Substitutions in a nanobody against a putative homing endonuclease

The target is a putative homing endonuclease from a viral metagenome: MEDNDFNSWLAGFWEGEGCISKRKNGTGYVVRISQSLCPGRNVEEMMKKIKNIFGGNITEMKYEKYKTSLLWSIGNRRDVLKFIDTIYLYCQFRNKQLAEALIHYKKYSKYNVYPKRKKEKKIICKDMSNVWEYIRQLIYA

The starting nanobody, numbered sequentially along its chain, is: QVQLVESGGALVQPGGSLRLSCAASGFTFSLYTMRWYRQAPGKEREWVAGMSLPFGRTSYEDSVKGRFTISRDDARNTVYLQMNSLKPEDTAVYYCNVFEEENYWGQGTQVTVSS

The predicted pose of the binder on its target:
């Protein structure tokens, strides 16, 4: 979906309500958005739209004293990179956090070479000049 | 220290063309979004165009779409704004911008479209 109005809105929504964080095992990043269910807001439909575009999971979070919240999350390399690509042009103040994820995936993207197991040696991408073209093909091929 | 230096502003006739340049230093050029803004006399600064450098996505303000094209030269750490079919209402000081941890602006370059 290439709707500039939606993408600009999503960038602001994520900058206000979302996060991106590195996995503890160092293999990648997770993007999340959380929103409380409120009367008069169609939070479920909004989260379904985001999931339909980017994949991932929606989790219902219930707390004894608080309103129920929905959490949308993605952690797959392709999905995270697609999300960043979609919003990056419109982000106003959290670009550095997104850039850290881009640096990570740029380093490992040419060969699709994340170690699957602790003991495997890391395969290092040798040609960094074409990495962004490879990433775009990975996301949109 | 982020530095942005615009150049290429000039006096041109209506219908003419002009290419602005923004030379950038002090940050990793290929990881950020570069934007062009303009400010006409007596008006507030307004966004004109932007480019996501990692991905090459572009977006344009409606009044310049189809006439202006943003591009880049990674070897020179430079972003360009090609302005075609110029109109008197395009007269402004043009600024380039990047946000890393704060907004950085260039000094601006004057574009004047007049007979």
């Amino acid at each position: 979906m290439e709707d500039n109005d939606f993408n600009s809105w999503l960038a602001g929504f994520w900058e206000g309500e979302g996060c991106i964080s590195k996995r503890k095992n160092g293999t990648g990043y997770v993007v999340r958005i959380s929103q409380s269910l409120c009367p008069g807001r169609n939070v479920e439909e909004m989260m379904k739209k985001i999931k339909n575009i980017f994949g991932g999971n929606i989790t219902e979070m219930k707390y004894e004293k608080y309103k129920t919240s929905l959490l949308w999350s993605i952690g797959n390399r392709r999905d995270v990179l697609k999300f960043i690509d979609t919003i990056y042009l419109y982000c106003q103040f959290r670009n550095k956090q997104l850039a850290e994820a881009l640096i990570h995936y740029k380093k490992y993207s040419k060969y699709n070479v994340y170690p699957k197991r602790k003991k495997e040696k890391k395969i290092i991408c040798k040609d960094m000049s074409n990495v962004w073209e490879y990433i775009r093909q990975l996301i949109y091929a | 220290q982020v530095q942005l230096v615009e150049s290429g502003g000039a006096l041109v006739q209506p219908g003419g063309s002009l290419r602005l340049s923004c030379a950038a230093s002090g940050f990793t050029f290929s990881l950020y979004t570069m934007r062009w803004y303009r400010q006409a006399p007596g008006k507030e600064r307004e966004w004109v165009a932007g480019m996501s450098l990692p991905f090459g996505r572009t977006s344009y303000e409606d009044s310049v779409k189809g006439r202006f094209t943003i591009s880049r030269d990674d070897a020179r750490n430079t972003v360009y704004l090609q302005m075609n079919s110029l109109k008197p209402e395009d007269t402004a000081v043009y600024y380039c911008n990047v946000f890393e941890e704060e907004n950085y602006w260039g000094q601006g370059t004057q574009v004047t479209v007049s007979s």

All structures and binding effects here come from computation, not measurement.

What does Thr33Asn do in the nanobody's CDR1? It is predicted to weaken binding greatly. Thr33 hydrogen-bonds to the backbone of target Tyr88 and rests against target Leu89, whereas the variant cannot be placed reliably. Asparagine lacks threonine's methyl group and may be too polar for this spot.

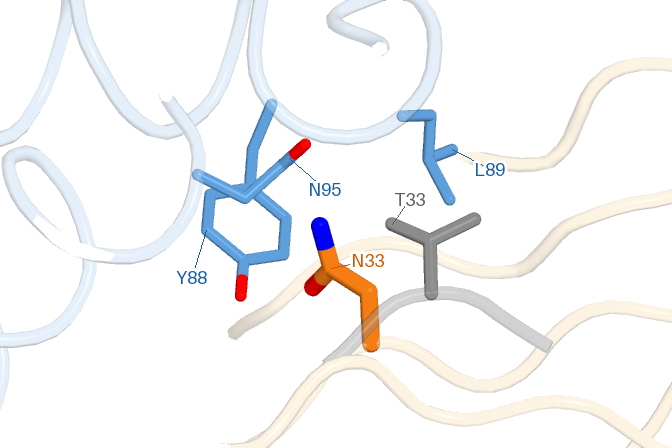
Thr33Asn is shown near target Tyr88, Leu89 and Asn95, with the old side chain gray, the new one orange and target residues blue. In every panel, a dashed line is a polar contact in that particular model; the description keeps to bonds found in a majority of the models.

How does Arg57Gln fare in CDR2? It is expected to hurt badly. Arg57 forms salt bridges with target Glu2 and Asp85, plus hydrogen bonds to Tyr140 and the Asp85 backbone. No dependable complex emerges with glutamine, probably because a shorter, neutral side chain cannot pair with those acids in the same way.

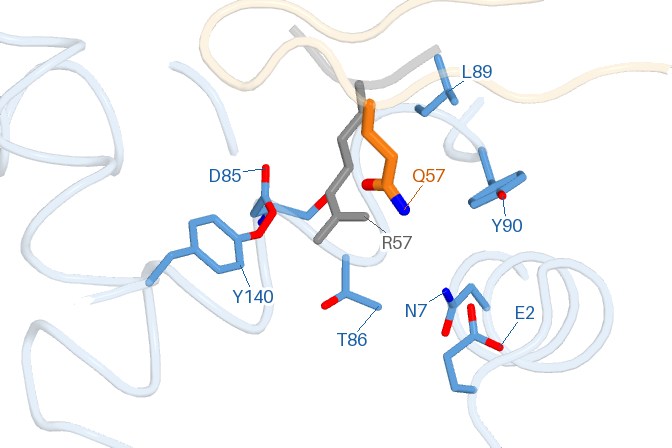
Arg57Gln is shown with target residues including Glu2, Asp85 and Tyr140.

What about Phe55Thr, also in CDR2? Predicted binding weakens sharply. The Phe55 ring lies against target Ile84, Asp85, Tyr88 and Leu102. The variant's position is uncertain, but threonine is likely too small to cover this mostly nonpolar patch.

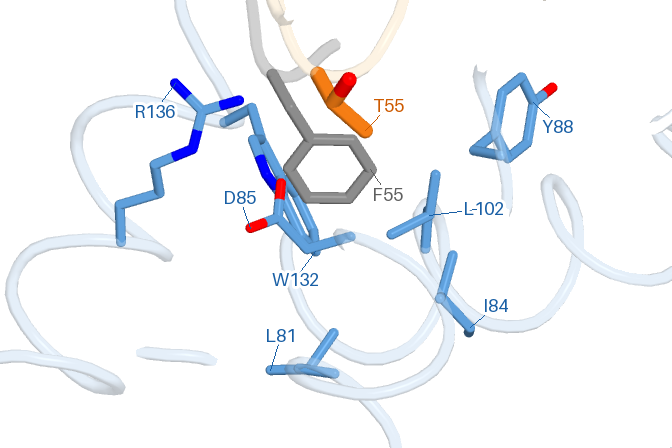
Phe55Thr is shown with target residues including Ile84, Asp85, Tyr88 and Leu102.

And Phe55Tyr? This is also expected to hurt greatly, and the model finds no convincing fit. Tyrosine keeps the ring, so aromatic character alone seems insufficient. Its added hydroxyl may be crowded or lack a polar partner.

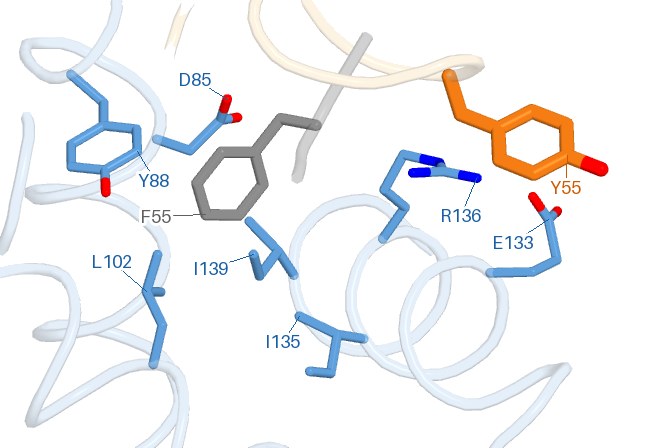
Phe55Tyr is overlaid on the baseline's pose near target Asp85, Tyr88, Leu102 and Arg136.

What happens with Thr33Val in CDR1? It is predicted to strengthen binding greatly, and the variant becomes the baseline. Valine gives up the hydrogen bond to the target's Tyr88 backbone but presses against both Tyr88 and Leu89. Elsewhere, nanobody Phe99 gains contact with target Asn95, while nanobody Arg57 loses its salt bridge to target Glu2. Valine has nearly threonine's shape, so together with the asparagine result this suggests that compact, nonpolar packing matters more here than the hydrogen bond.

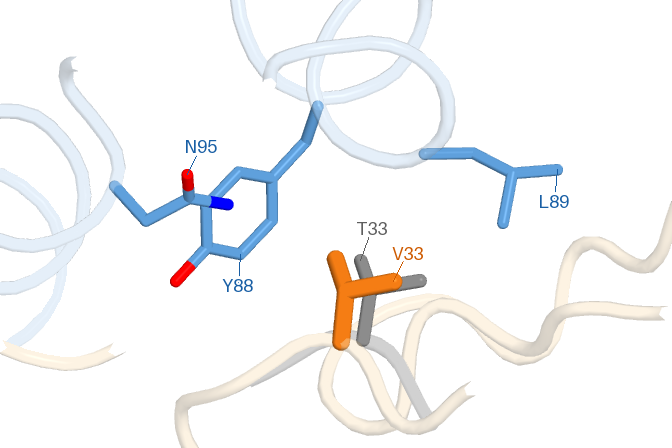
Thr33Val is shown beside target Tyr88, Leu89 and Asn95.

How does CDR3 take Phe99Asn? The substitution is expected to help and is carried forward. Phe99 only leans on target Phe93 and Asn95, while Asn99 keeps both contacts and adds hydrogen bonds to the backbone of target Gln92 and Asn95. A small amide plausibly suits these exposed backbone groups. Nanobody Glu100 also gains a salt bridge to target Lys96, and Phe55 meets target Arg136, though Arg57 loses its hydrogen bond to the target's Asp85 backbone.

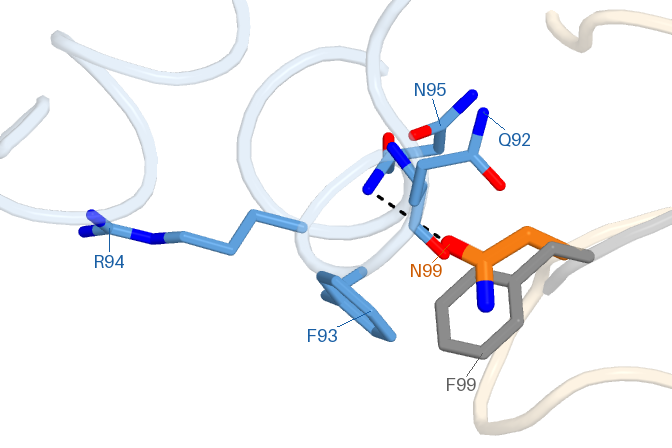
Phe99Asn is shown with target Gln92, Phe93, Arg94 and Asn95.

What comes of Val33Tyr/Thr58Pro/Glu101Trp, spanning all three CDRs? The combination is predicted to weaken binding severely and yields no trustworthy pose. In the baseline, Val33 fits against target Tyr88 and Leu89, Thr58 only grazes Leu89, and Glu101 forms a salt bridge with target Lys96. Tyrosine could crowd the first site, proline could distort CDR2, and tryptophan removes the charge pair, but their effects cannot be separated.

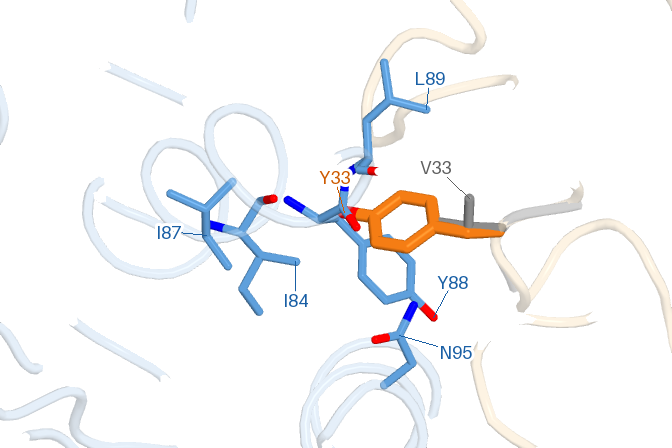
Val33Tyr is overlaid on the baseline's pose near target Tyr88, Leu89 and Asn95.

What does Gly50Ile do at the base of CDR2? It is expected to hurt a great deal. Gly50 hardly reaches target Leu89. Isoleucine does lie against it, but nanobody Ser59 loses its own contact with that leucine. That exchange hardly explains so large a drop; the added bulk may disturb the surrounding fit.

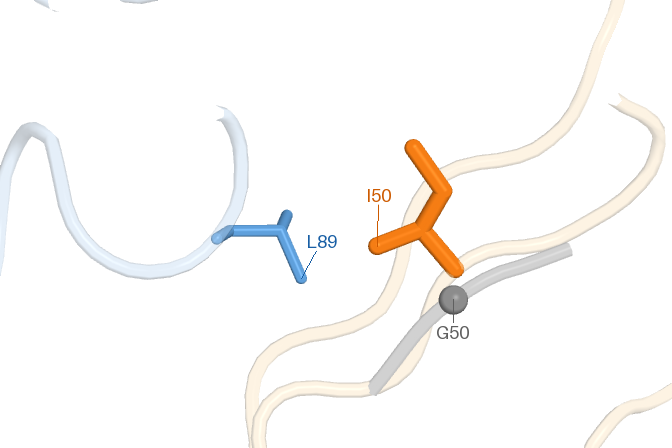
Gly50Ile is shown next to target Leu89.

How does Leu31Phe/Phe55Asp/Arg57Lys fare in CDR1 and CDR2? Predicted binding is much weaker, with no well-defined complex. The backbone of Leu31 hydrogen-bonds to target Tyr88, and its side chain meets target Ile103 and Trp132. Phe55 covers the patch around target Tyr88 and Leu102, and Arg57 pairs with target Asp85. Aspartate at 55 is a reasonable suspect, since it puts an acid near Asp85 and the earlier replacements there fared poorly, but no single substitution is isolated.

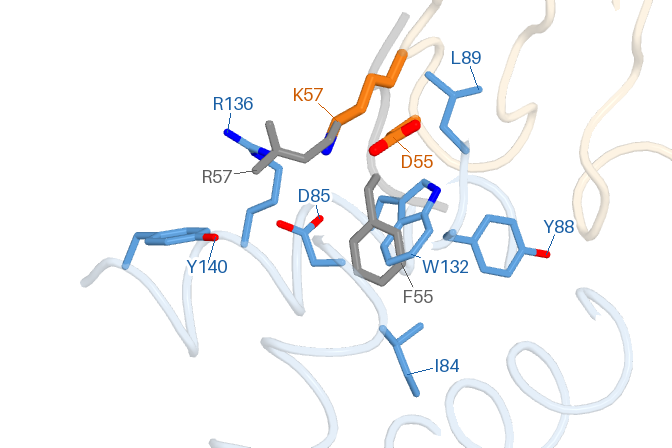
Phe55Asp and Arg57Lys are shown with target residues including Asp85, Tyr88 and Arg136.

What about Arg35Lys/Ser59Thr/Asn103Val, again one in each CDR? This variant is expected to hurt. Arg35 hydrogen-bonds to the backbone of target Leu89 and Cys91, which lysine merely brushes. Thr59 keeps serine's contact with Leu89, and Val103 loses a faint one with target Gln92. Nanobody Arg57 gains contact with Leu89, while nanobody Asn99 leaves target Phe93 and shifts its hydrogen bond from the backbone of target Asn95 to the side chain. Losing arginine's branched set of hydrogen-bond donors is a plausible cause, though it is not tested alone.

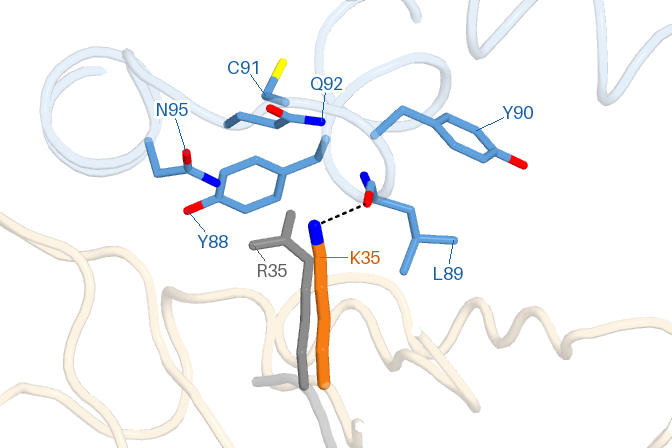
Arg35Lys is shown with target residues including Leu89 and Cys91.

What is the effect of Ser52Asp in CDR2? It is predicted to weaken binding markedly. Ser52 sits against target Leu89, and with aspartate the nanobody has no reliable placement. Burying a charge beside a leucine is probably costly.

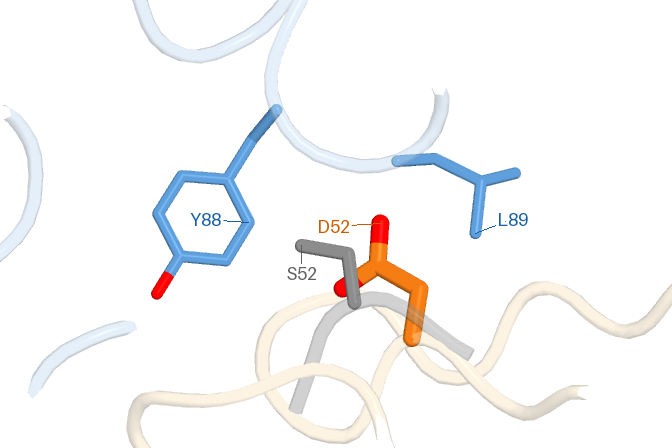
Ser52Asp is shown beside target Tyr88 and Leu89.

And Val33Leu/Pro54Val/Glu101Tyr, across the three CDRs? These are expected to hurt heavily, leaving the binding arrangement unresolved. Val33 contacts target Tyr88 and Leu89, Pro54 contacts target Tyr88 and Leu102, and Glu101 pairs with target Lys96. A longer side chain at 33, a looser loop at 54 or the lost salt bridge could each contribute.

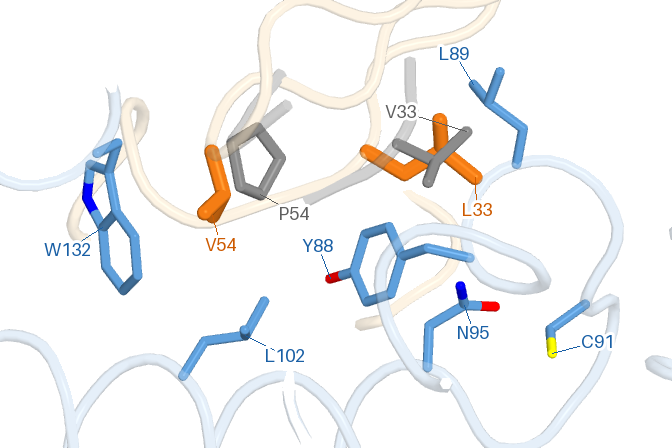
Pro54Val and Val33Leu are shown with target residues including Tyr88, Leu89 and Leu102.

What does Leu31Phe/Leu53Gly/Glu100Arg do, with one substitution per CDR? It is predicted to strengthen binding and becomes the baseline. Phe31 keeps the backbone hydrogen bond to target Tyr88 and the contact with Ile103, trading target Trp132 for Leu102, Lys106 and Val131. Leu53 has no lasting target contact, and Gly53 just skims Trp132. Arg100 replaces a salt bridge to target Lys96 with backbone-to-backbone hydrogen bonds to target Asn95 and Lys96, despite the nearby like charge. CDR2 appears to shift as nanobody Ser52 leaves target Leu89 and Phe55 leaves target Ile84 and Tyr88. The broader packing of Phe31 may help, but the gain belongs to the three together.

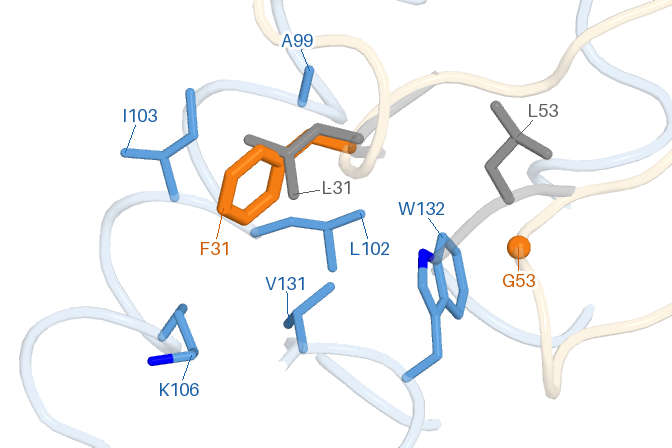
Leu31Phe and Leu53Gly are shown with target Leu102, Ile103, Lys106, Val131 and Trp132.

What happens when Asn99Phe restores the starting residue in CDR3? It is expected to hurt greatly, and no credible pose is found. A phenyl ring cannot reproduce asparagine's hydrogen bonds to the backbone of target Gln92 and Asn95. This agrees with the earlier swap in the other direction, though the contacts do not explain why the effect is now larger.

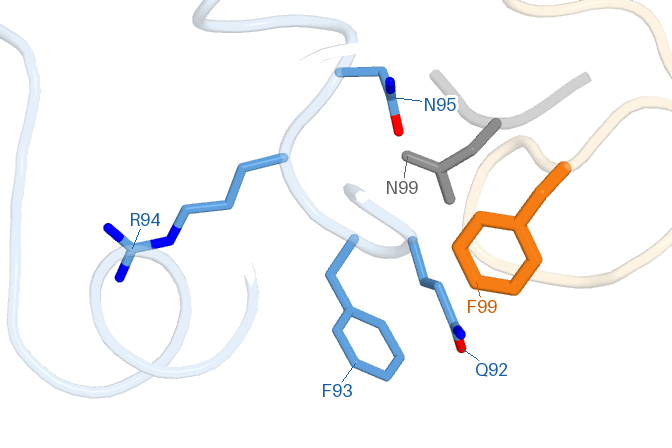
Asn99Phe is shown with target Gln92, Phe93, Arg94 and Asn95.

How does Ser52Tyr fare in CDR2? It is predicted to weaken binding. In this baseline, Ser52 lies against target Trp132 and hydrogen-bonds to it through its own backbone. Tyrosine instead meets target Asp85, Tyr88, Leu89 and Leu102, and nanobody Phe55 gains target Ile135. The added packing apparently does not repay the lost link to Trp132. With the aspartate result, this suggests a preference for a small, neutral residue.

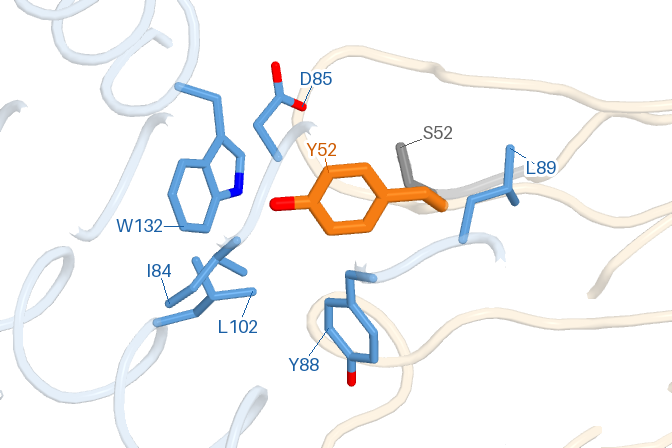
Ser52Tyr is shown with target Asp85, Tyr88, Leu89, Leu102 and Trp132.

What about Gly50Leu at the base of CDR2? It is expected to hurt severely. Glycine only grazes target Leu89, and the leucine variant cannot be positioned with confidence. As with isoleucine, there seems to be little room for a bulky side chain.

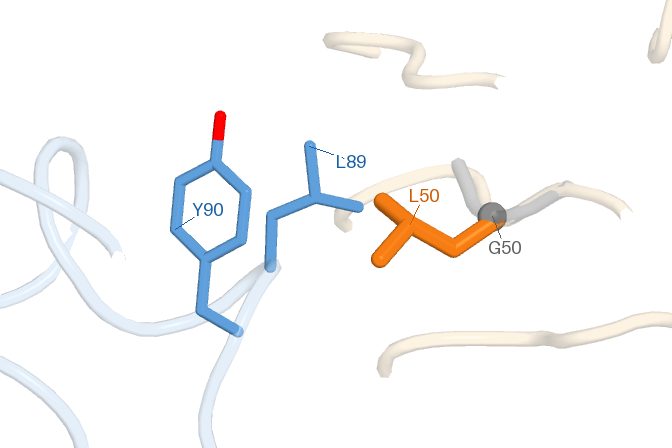
Gly50Leu is overlaid on the baseline's pose near target Leu89 and Tyr90.

The best design overall carries Leu31Phe/Thr33Val/Leu53Gly/Phe99Asn/Glu100Arg. It has a confidently modelled interface and is predicted to bind far more strongly than the starting nanobody.

Its sequence is: QVQLVESGGALVQPGGSLRLSCAASGFTFSFYVMRWYRQAPGKEREWVAGMSGPFGRTSYEDSVKGRFTISRDDARNTVYLQMNSLKPEDTAVYYCNVNREENYWGQGTQVTVSS

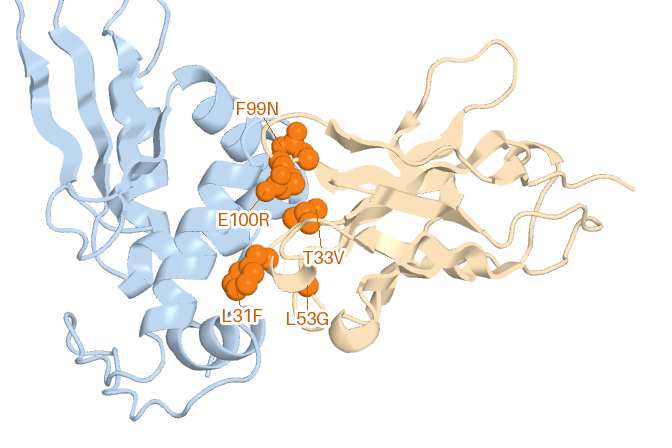
The final complex is shown with the target pale blue, the nanobody pale orange and the side chains that differ from the start as orange spheres.

So what does this target want from a binder? The predictions favor a compact, nonpolar valine at nanobody position 33 against target Tyr88 and Leu89, and a small amide at 99 to bond with the backbone of target Gln92 and Asn95. They favor keeping nanobody Arg57 for target Glu2 and Asp85, and Phe55, which ends up against target Glu133 and Arg136. With less direct evidence, they favor nanobody Arg35 for the backbone of target Leu89 and Cys91. Nanobody Phe31, over target Leu102, Ile103, Lys106 and Val131, is supported only together with Gly53 and Arg100.

In the nanobody, the predictions argue against bulk at 50, an acid or large ring at 52, asparagine at 33, threonine or tyrosine at 55, glutamine at 57 and phenylalanine at 99. Extra contact alone does not ensure better predicted binding, as the variants at 50 and 52 show.